Client: A phenylalanine on one strand of this N-acetyltransferase lies amid the site my minibinder covers.

The target is: MEDFPRWAEAMAHESARFIGGPMAPEASWRGFMTVAGAWALTGVSMFSMIDKATGLWMGRIGPWRPEGWPGNEVGYGVHPEARGKGLAYEAAVAAMDYAFDVLDWPDVIHCIDPANVASQALASRLGSSLIGPTKLPPPYDHVSPDKWGQSREHWRAARRS

The starting binder is: MSSVKIIIDIDDDDDDDDDDDDFSIVIDTDDGVLLKAPLASLAAVDDFRRRFPNRVFLRRRRR

The two are predicted to dock like this:
């Protein structure tokens, strides 16, 4: 898929340290194929973020619910070039709307490393709150993320202004 | 409340006699970003249209 070079670039960058990186392209291929496979097999996976101005892939964001996951996640991994452009928030709002309105999910979570301040700030900006520590299934059972989240009702109430 | 607008892109490769179309789902935001993913088949397209008839818009595109 044409997105893989930019995916691999993002996963090799230091900014990927909270999502399993930094890693070589050979290692990042598995995650890339897992996202693609989830689309093909279940119809539920993360979207590619595309910058409308340039057409460039700027990250991945959206529903993520593999076997053993601690809830209905809207997850995100942003290309370093997208930093400071506000694209992550715009994409996250669209992903939350999709998860709540199209997938009809009653709740959304985000699994975030306690040291990942940027991702915590995004979750907070979306109106999500810290729920508490959680754990991920193998091969991620060595990490200790926090679970953030909110209900569909909370999301809808906050979006009415 | 906000409504998600969903576009199903049909990338029509019109140079043969079978329907070898590629399908994508697009969420086009009002701002500077869009979200895109492949759809595996026409059956997946039909399922989205049936489930969300007022939110799904088809767009045929030539390659």
């Amino acid at each position: 898929m044409e997105d893989f070079p930019r995916w691999a670039e993002a996963m090799a960058h230091e900014s990927a340290r909270f999502i399993g990186g930094p890693m070589a392209p050979e290692a990042s291929w598995r995650g890339f194929m897992t996202v693609a496979g989830a689309w093909a097999l279940t119809g539920v996976s993360m979207f590619s973020m595309i910058d409308k101005a340039t057409g460039l892939w700027m990250g991945r964001i959206g529903p993520w619910r593999p076997e053993g996951w601690p809830g209905n996640e809207v997850g995100y991994g942003v290309h370093p070039e997208a930093r400071g452009k506000g694209l992550a928030y715009e994409a996250a709002v669209a992903a939350m709307d999709y998860a709540f309105d199209v997938l009809d999910w009653p709740d959304v979570i985000h699994c975030i490393d306690p040291a990942n301040v940027a991702s915590q700030a995004l979750a907070s900006r979306l109106g999500s709150s810290l729920i508490g520590p959680t754990k991920l299934p193998p091969p991620y059972d060595h990490v200790s993320p926090d679970k953030w989240g909110q209900s569909r009702e909370h999301w809808r109430a906050a979006r009415r202004s | 409340m906000s409504s998600v607008k969903i576009i199903i892109d049909i990338d029509d490769d019109d140079d043969d006699d079978d329907d070898d179309d590629d399908f994508s789902i697009v969420i086009d935001t009002d701002d500077g970003v869009l979200l895109k993913a492949p759809l595996a088949s026409l059956a997946a397209v039909d399922d989205f249209r049936r489930r969300f008839p007022n939110r799904v818009f088809l767009r045929r595109r030539r390659r």

Consultant: That is target F47. The binder's third strand pairs with the target strand carrying it, while other binder side chains reach a nearby target helix. Every structure and binding effect here comes from computation, not measurement.

Client: All substitutions are in the binder. Predict how V4I, D30E, V33P and F48L together affect complex formation.

Consultant: They are predicted to leave it about the same. I4 adds target A94 and Y98, the E30 backbone bonds to target K52, P33 trades target E90 for L87, and L48 stays peripheral. Binder D31 and G32 lose backbone hydrogen bonds, perhaps cancelling the gains. The starting design remains the current lead.

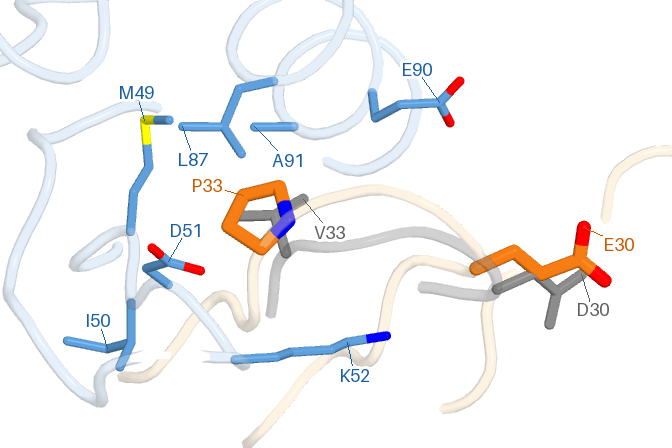
V33P and D30E near target M49, K52 and E90, with old side chains gray, new ones orange and target residues blue. Each close-up shows one of several predicted models, with close polar atoms joined by dashes; a bond that most other predictions lack is treated as absent in the text.

Client: Does F52Y weaken binding?

Consultant: No, predicted binding looks unaffected. In this loop, phenylalanine rests against target V102, and tyrosine also reaches L103. The extra contact brings no clear benefit, so it isn't kept.

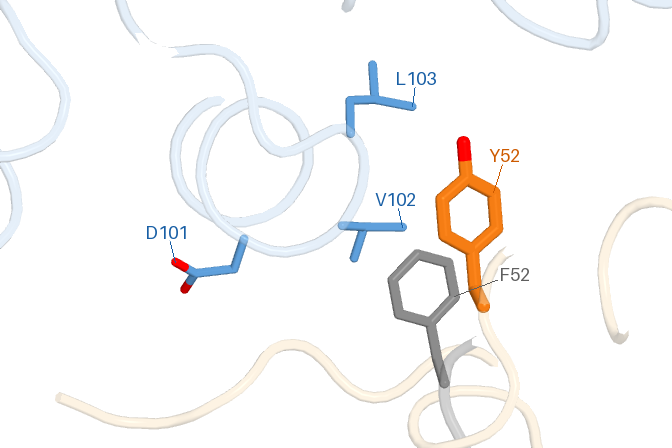
F52Y beside target D101, V102 and L103.

Client: Is the variant with D28A, G32A, L35R and K36T an upgrade?

Consultant: No, a predicted downgrade, with no reliable bound arrangement. D28 had a salt bridge to target K52, and third-strand L35 sat among target F47, M49 and I61. Putting a charge in that nonpolar pocket is plausibly costly, though no substitution is isolated.

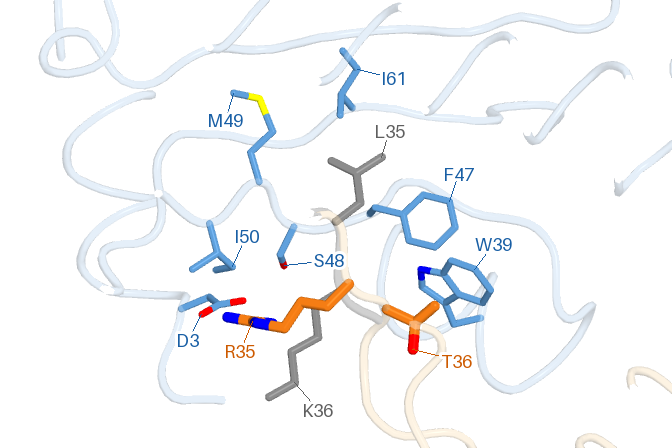
L35R and K36T, laid onto the earlier pose, near target F47, S48 and M49.

Client: Tell me whether the I6Q, K36E, A37G and F48M variant gains or loses affinity.

Consultant: It loses predicted affinity, and its placement is uncertain. I6 touched target V102, and A37 touched target W39 and F47. Polar glutamine and flexible glycine may weaken that packing or loosen the binder's strands.

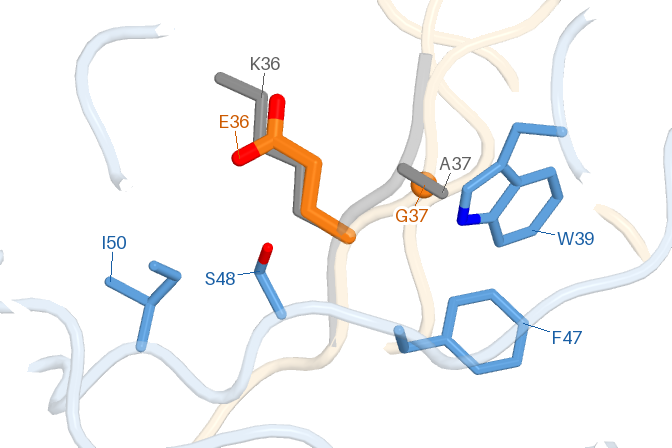
K36E and A37G near target W39, F47, S48 and I50.

Client: Do G32K, K36E and R55D improve binding, or are they a liability?

Consultant: Neither; they are predicted to be neutral. Binder K32 keeps its backbone bonds and adds target K85 and L87, while D55 loses a faint contact with target D101. E36 still pairs with target S48 through the backbone, which may explain why charge reversal is tolerated. The current lead stands.

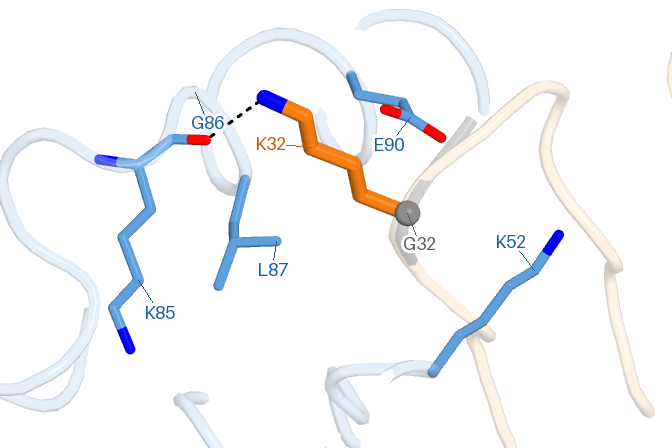
G32K near target K52, K85, L87 and E90.

Client: If I25V, L34H, L35A and F52R were the only differences from the current lead, would binding remain the same?

Consultant: No, it would be expected to decrease, and no dependable pose emerges. The original residues all made nonpolar contacts: I25 and L35 with target F47, L34 with target I50, and F52 with target V102. Smaller or more polar replacements probably erode that surface.

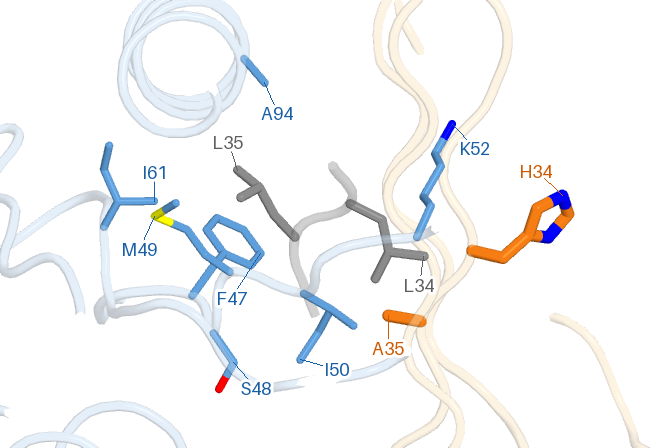
L35A and L34H, laid onto the earlier pose, near target F47, I50 and I61.

Client: Predict the effect of F52L on complex formation.

Consultant: It is predicted to be essentially unaffected. Leucine meets target V102 as phenylalanine does, suggesting that this contact needs no aromatic ring. The starting design stays.

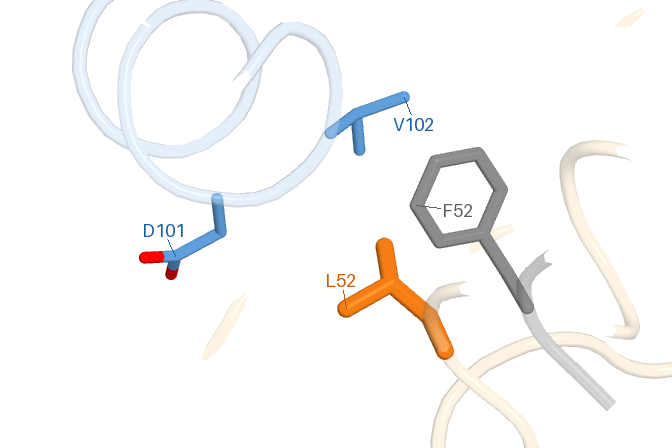
F52L beside target D101 and V102.

Client: Do M1S, D31G, G32S and V33L weaken binding?

Consultant: No, they are predicted to strengthen it, and this becomes the current lead. D31G removes a negative charge beside target E90. L33 exchanges target M49 for L87 and gains a backbone bond to E90, which binder T29 now hydrogen-bonds to as well. S32 preserves its backbone bonds, and S1 has no lasting contact. Relief of repulsion is a plausible reason, but the credit belongs to the group.

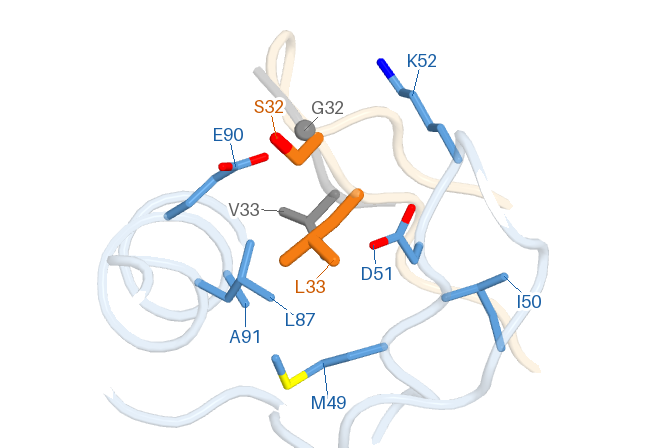
V33L and G32S near target K52, L87, E90 and A91.

Client: Is R55H an upgrade?

Consultant: Yes, a predicted upgrade, and it is carried forward. The loop arginine leaned on target D101; histidine hydrogen-bonds to that residue's backbone and touches target V102. The compact ring seems to suit this end of the target helix. Elsewhere, binder I25, R51 and F52 pick up target W39, T42 and L103, respectively.

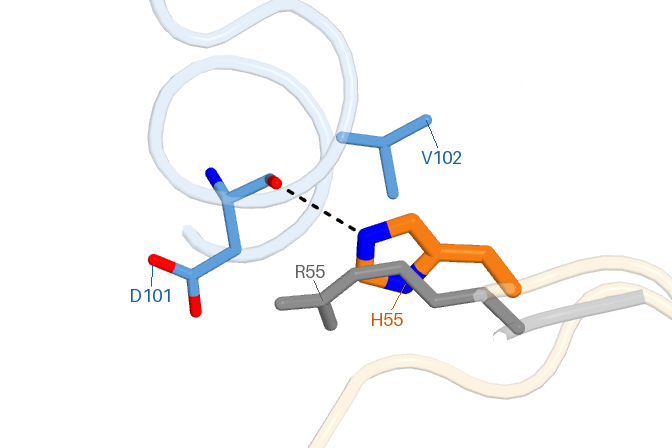
R55H beside target D101 and V102.

Client: Tell me whether the F48Y variant gains or loses affinity.

Consultant: It gains predicted affinity and becomes the current lead. On the binder's helix, phenylalanine only grazed target W39, G43 and Y98. Tyrosine hydrogen-bonds to Y98, so the added hydroxyl likely turns a loose approach into a specific contact.

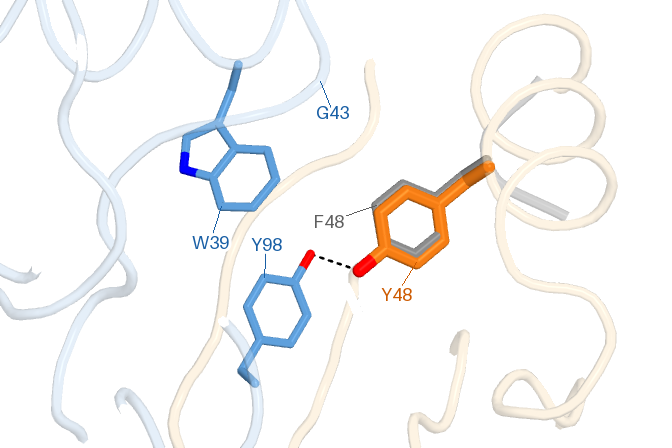
F48Y near target W39, G43 and Y98.

Client: Do L35A, R51A and F52W improve binding, or are they a liability?

Consultant: They are a large predicted liability, leaving no trustworthy pose. Alanine cannot fill leucine's space between target F47, M49 and I61, or reproduce the R51 bond to the backbone of target T42. Tryptophan might also crowd target V102 and L103.

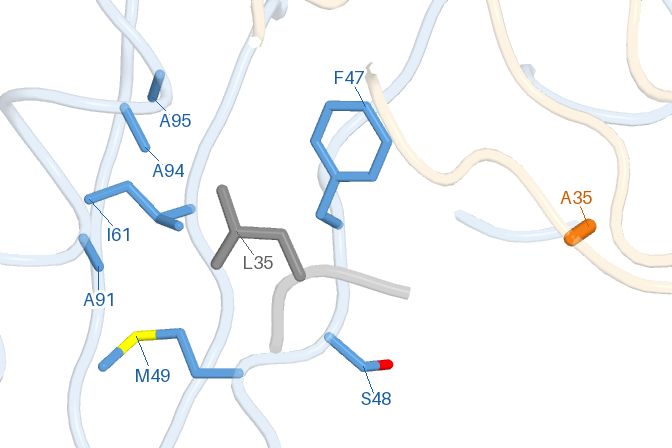
L35A, laid onto the earlier pose, near target F47, M49 and I61.

Client: If L35G were the only difference, would binding remain the same?

Consultant: No, predicted binding would fall sharply, and the binder has no convincing placement. This isolates binder L35. Glycine removes the side chain that met target F47, M49, I61 and A94, and it may also destabilize the pairing strand.

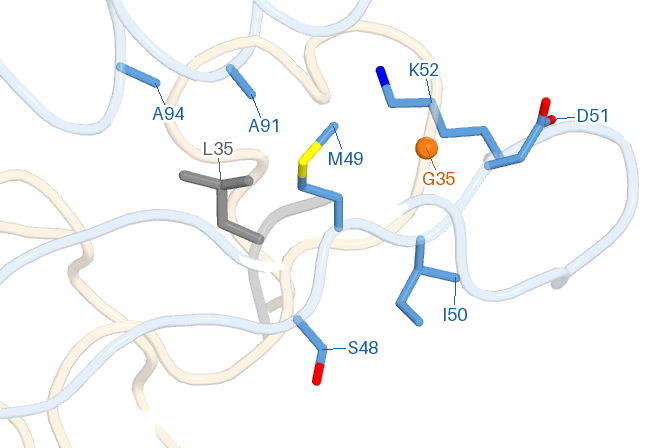
L35G, laid onto the earlier pose, near target M49, A91 and A94.

Client: Predict what I25K, L33Y and L35I do to complex formation.

Consultant: It is predicted to be strongly disfavoured, with the bound geometry unresolved. Lysine brings charge where I25 met target W39, and tyrosine adds bulk where L33 met target L87 and A91. Isoleucine branches closer to the backbone than leucine and may fit the pocket poorly. Any of these could contribute.

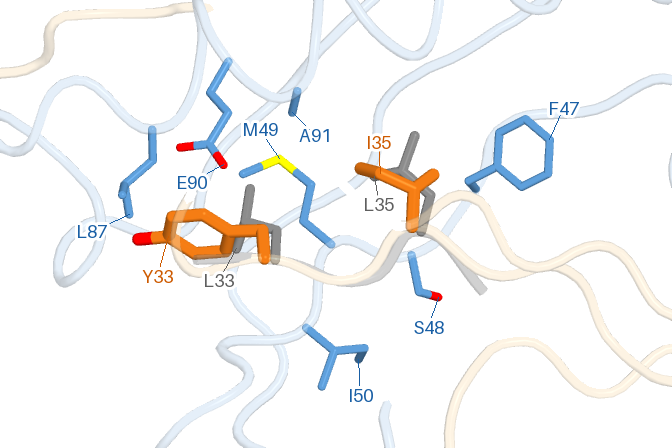
L33Y and L35I near target F47, M49, L87 and A91.

Client: Do D14P, R49A and F52Y weaken binding?

Consultant: No, they strengthen modelled binding, and all are kept. Binder positions 14 and 49 make no stable target contact before or after, and Y52 touches target V102 and L103 just as F52 did. The contacts don't explain the gain, and F52Y alone was neutral in the starting design.

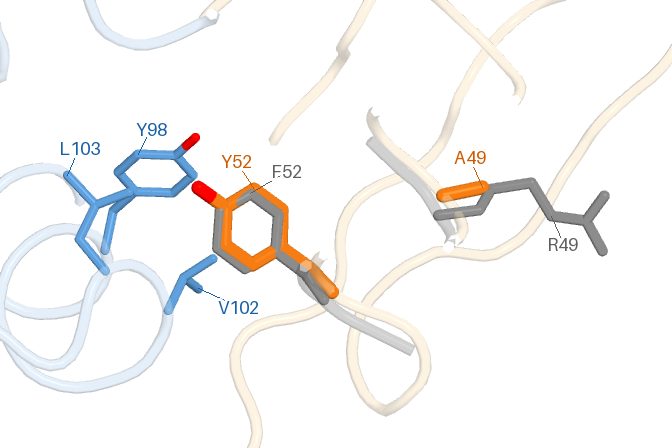
F52Y and R49A, with target Y98, V102 and L103.

Client: Is the variant with D12I, D20L and S24T an upgrade?

Consultant: Yes, a computed upgrade, making it the current lead. None of these positions steadily touches the target in either form, and binder L35 even loses target A94, so contacts offer no explanation. Isoleucine and threonine generally favour strands, so I12 and T24 might stabilize the binder's own sheet.

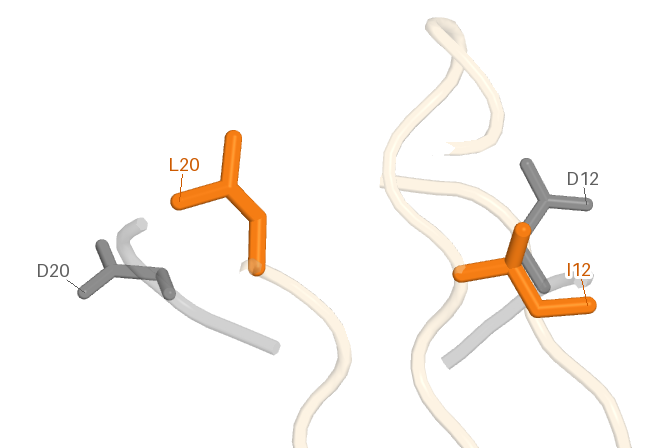
D20L and D12I, with the old binder laid onto the new pose and no target residue close enough to draw.

Client: Tell me whether the L35M, A37W, R51L and H55V variant gains or loses affinity.

Consultant: It loses a great deal of predicted affinity. M35 gives up target M49 while reaching A91, A94 and A95. W37 leaves target F47 and spreads over F32, V35, A36 and W39. V55 cannot make histidine's bond to target D101, and L51 loses a marginal contact. The new packing apparently fails to replace the old fit.

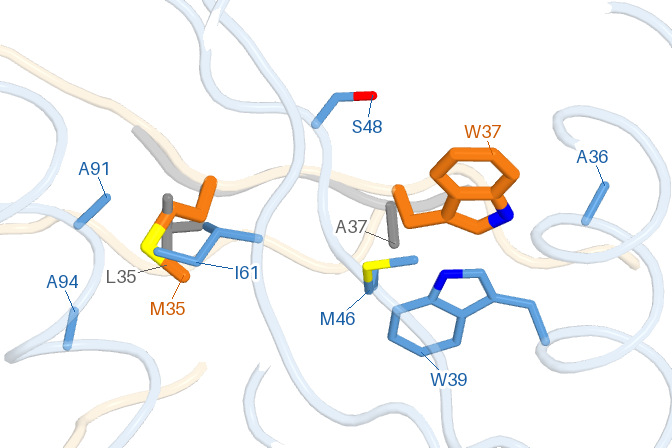
L35M and A37W near target A36, W39, I61 and A94.

Client: Do T29N, S32Y and L35Y improve binding, or are they a liability?

Consultant: They are a severe predicted liability, with no credible pose to inspect. T29 hydrogen-bonded to target E90, and the S32 backbone to target K52 and E90. That loop may be disturbed, and tyrosine is probably too large and polar for the L35 pocket.

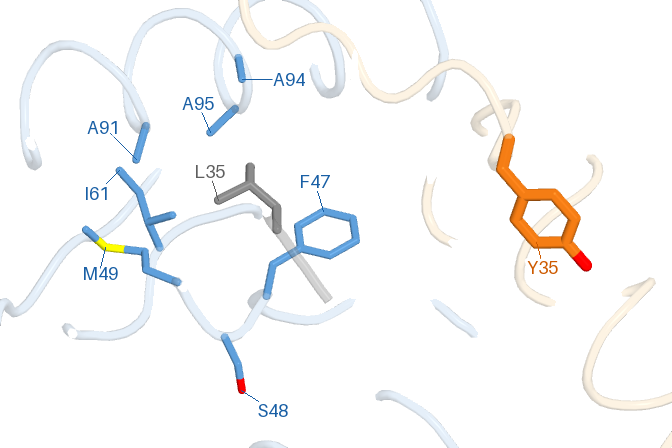
L35Y, laid onto the earlier pose, near target F47, M49 and I61.

Client: Which design is best overall?

Consultant: The one carrying M1S, D12I, D14P, D20L, S24T, D31G, G32S, V33L, F48Y, R49A, F52Y and R55H. It is predicted to bind far better than the start, with a confidently modelled interface.

Its sequence is: SSSVKIIIDIDIDPDDDDDLDDFTIVIDTDGSLLLKAPLASLAAVDDYARRYPNHVFLRRRRR

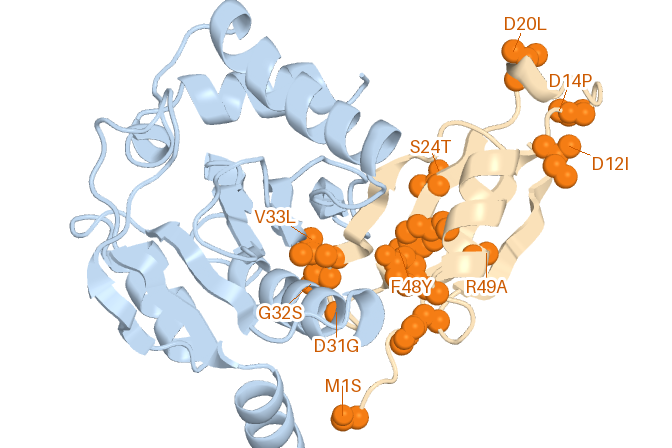
The final complex, with the target pale blue, the binder pale orange and side chains that differ from the start as orange spheres.

Client: What does this target want from a binder?

Consultant: The predictions favour a strand whose backbone, at binder positions 34 and 36, pairs with target I50 and S48, setting binder L35 against target F47, M49 and I61. Every variant replacing that leucine fares worse, though only glycine is tested alone. Beside it, nonpolar binder I25, I27 and small A37 cover target W39 and F47.

Along the target helix, they favour binder Y48 bonding to target Y98 and binder H55 bonding to the backbone of target D101, each supported by a single substitution. Binder position 52 accepts phenylalanine, tyrosine or leucine against target V102. Near target E90, the favoured arrangement has uncharged binder T29, G31, S32 and L33, with binder D28 keeping its salt bridge to target K52. Substitutions away from the interface, including replaced aspartates, also accompany predicted gains.

Above all, avoid stripping the side chain from binder position 35. With less certainty, since those substitutions come in groups, avoid charge or extra bulk on the nonpolar face, and an acidic side chain pressed against target E90.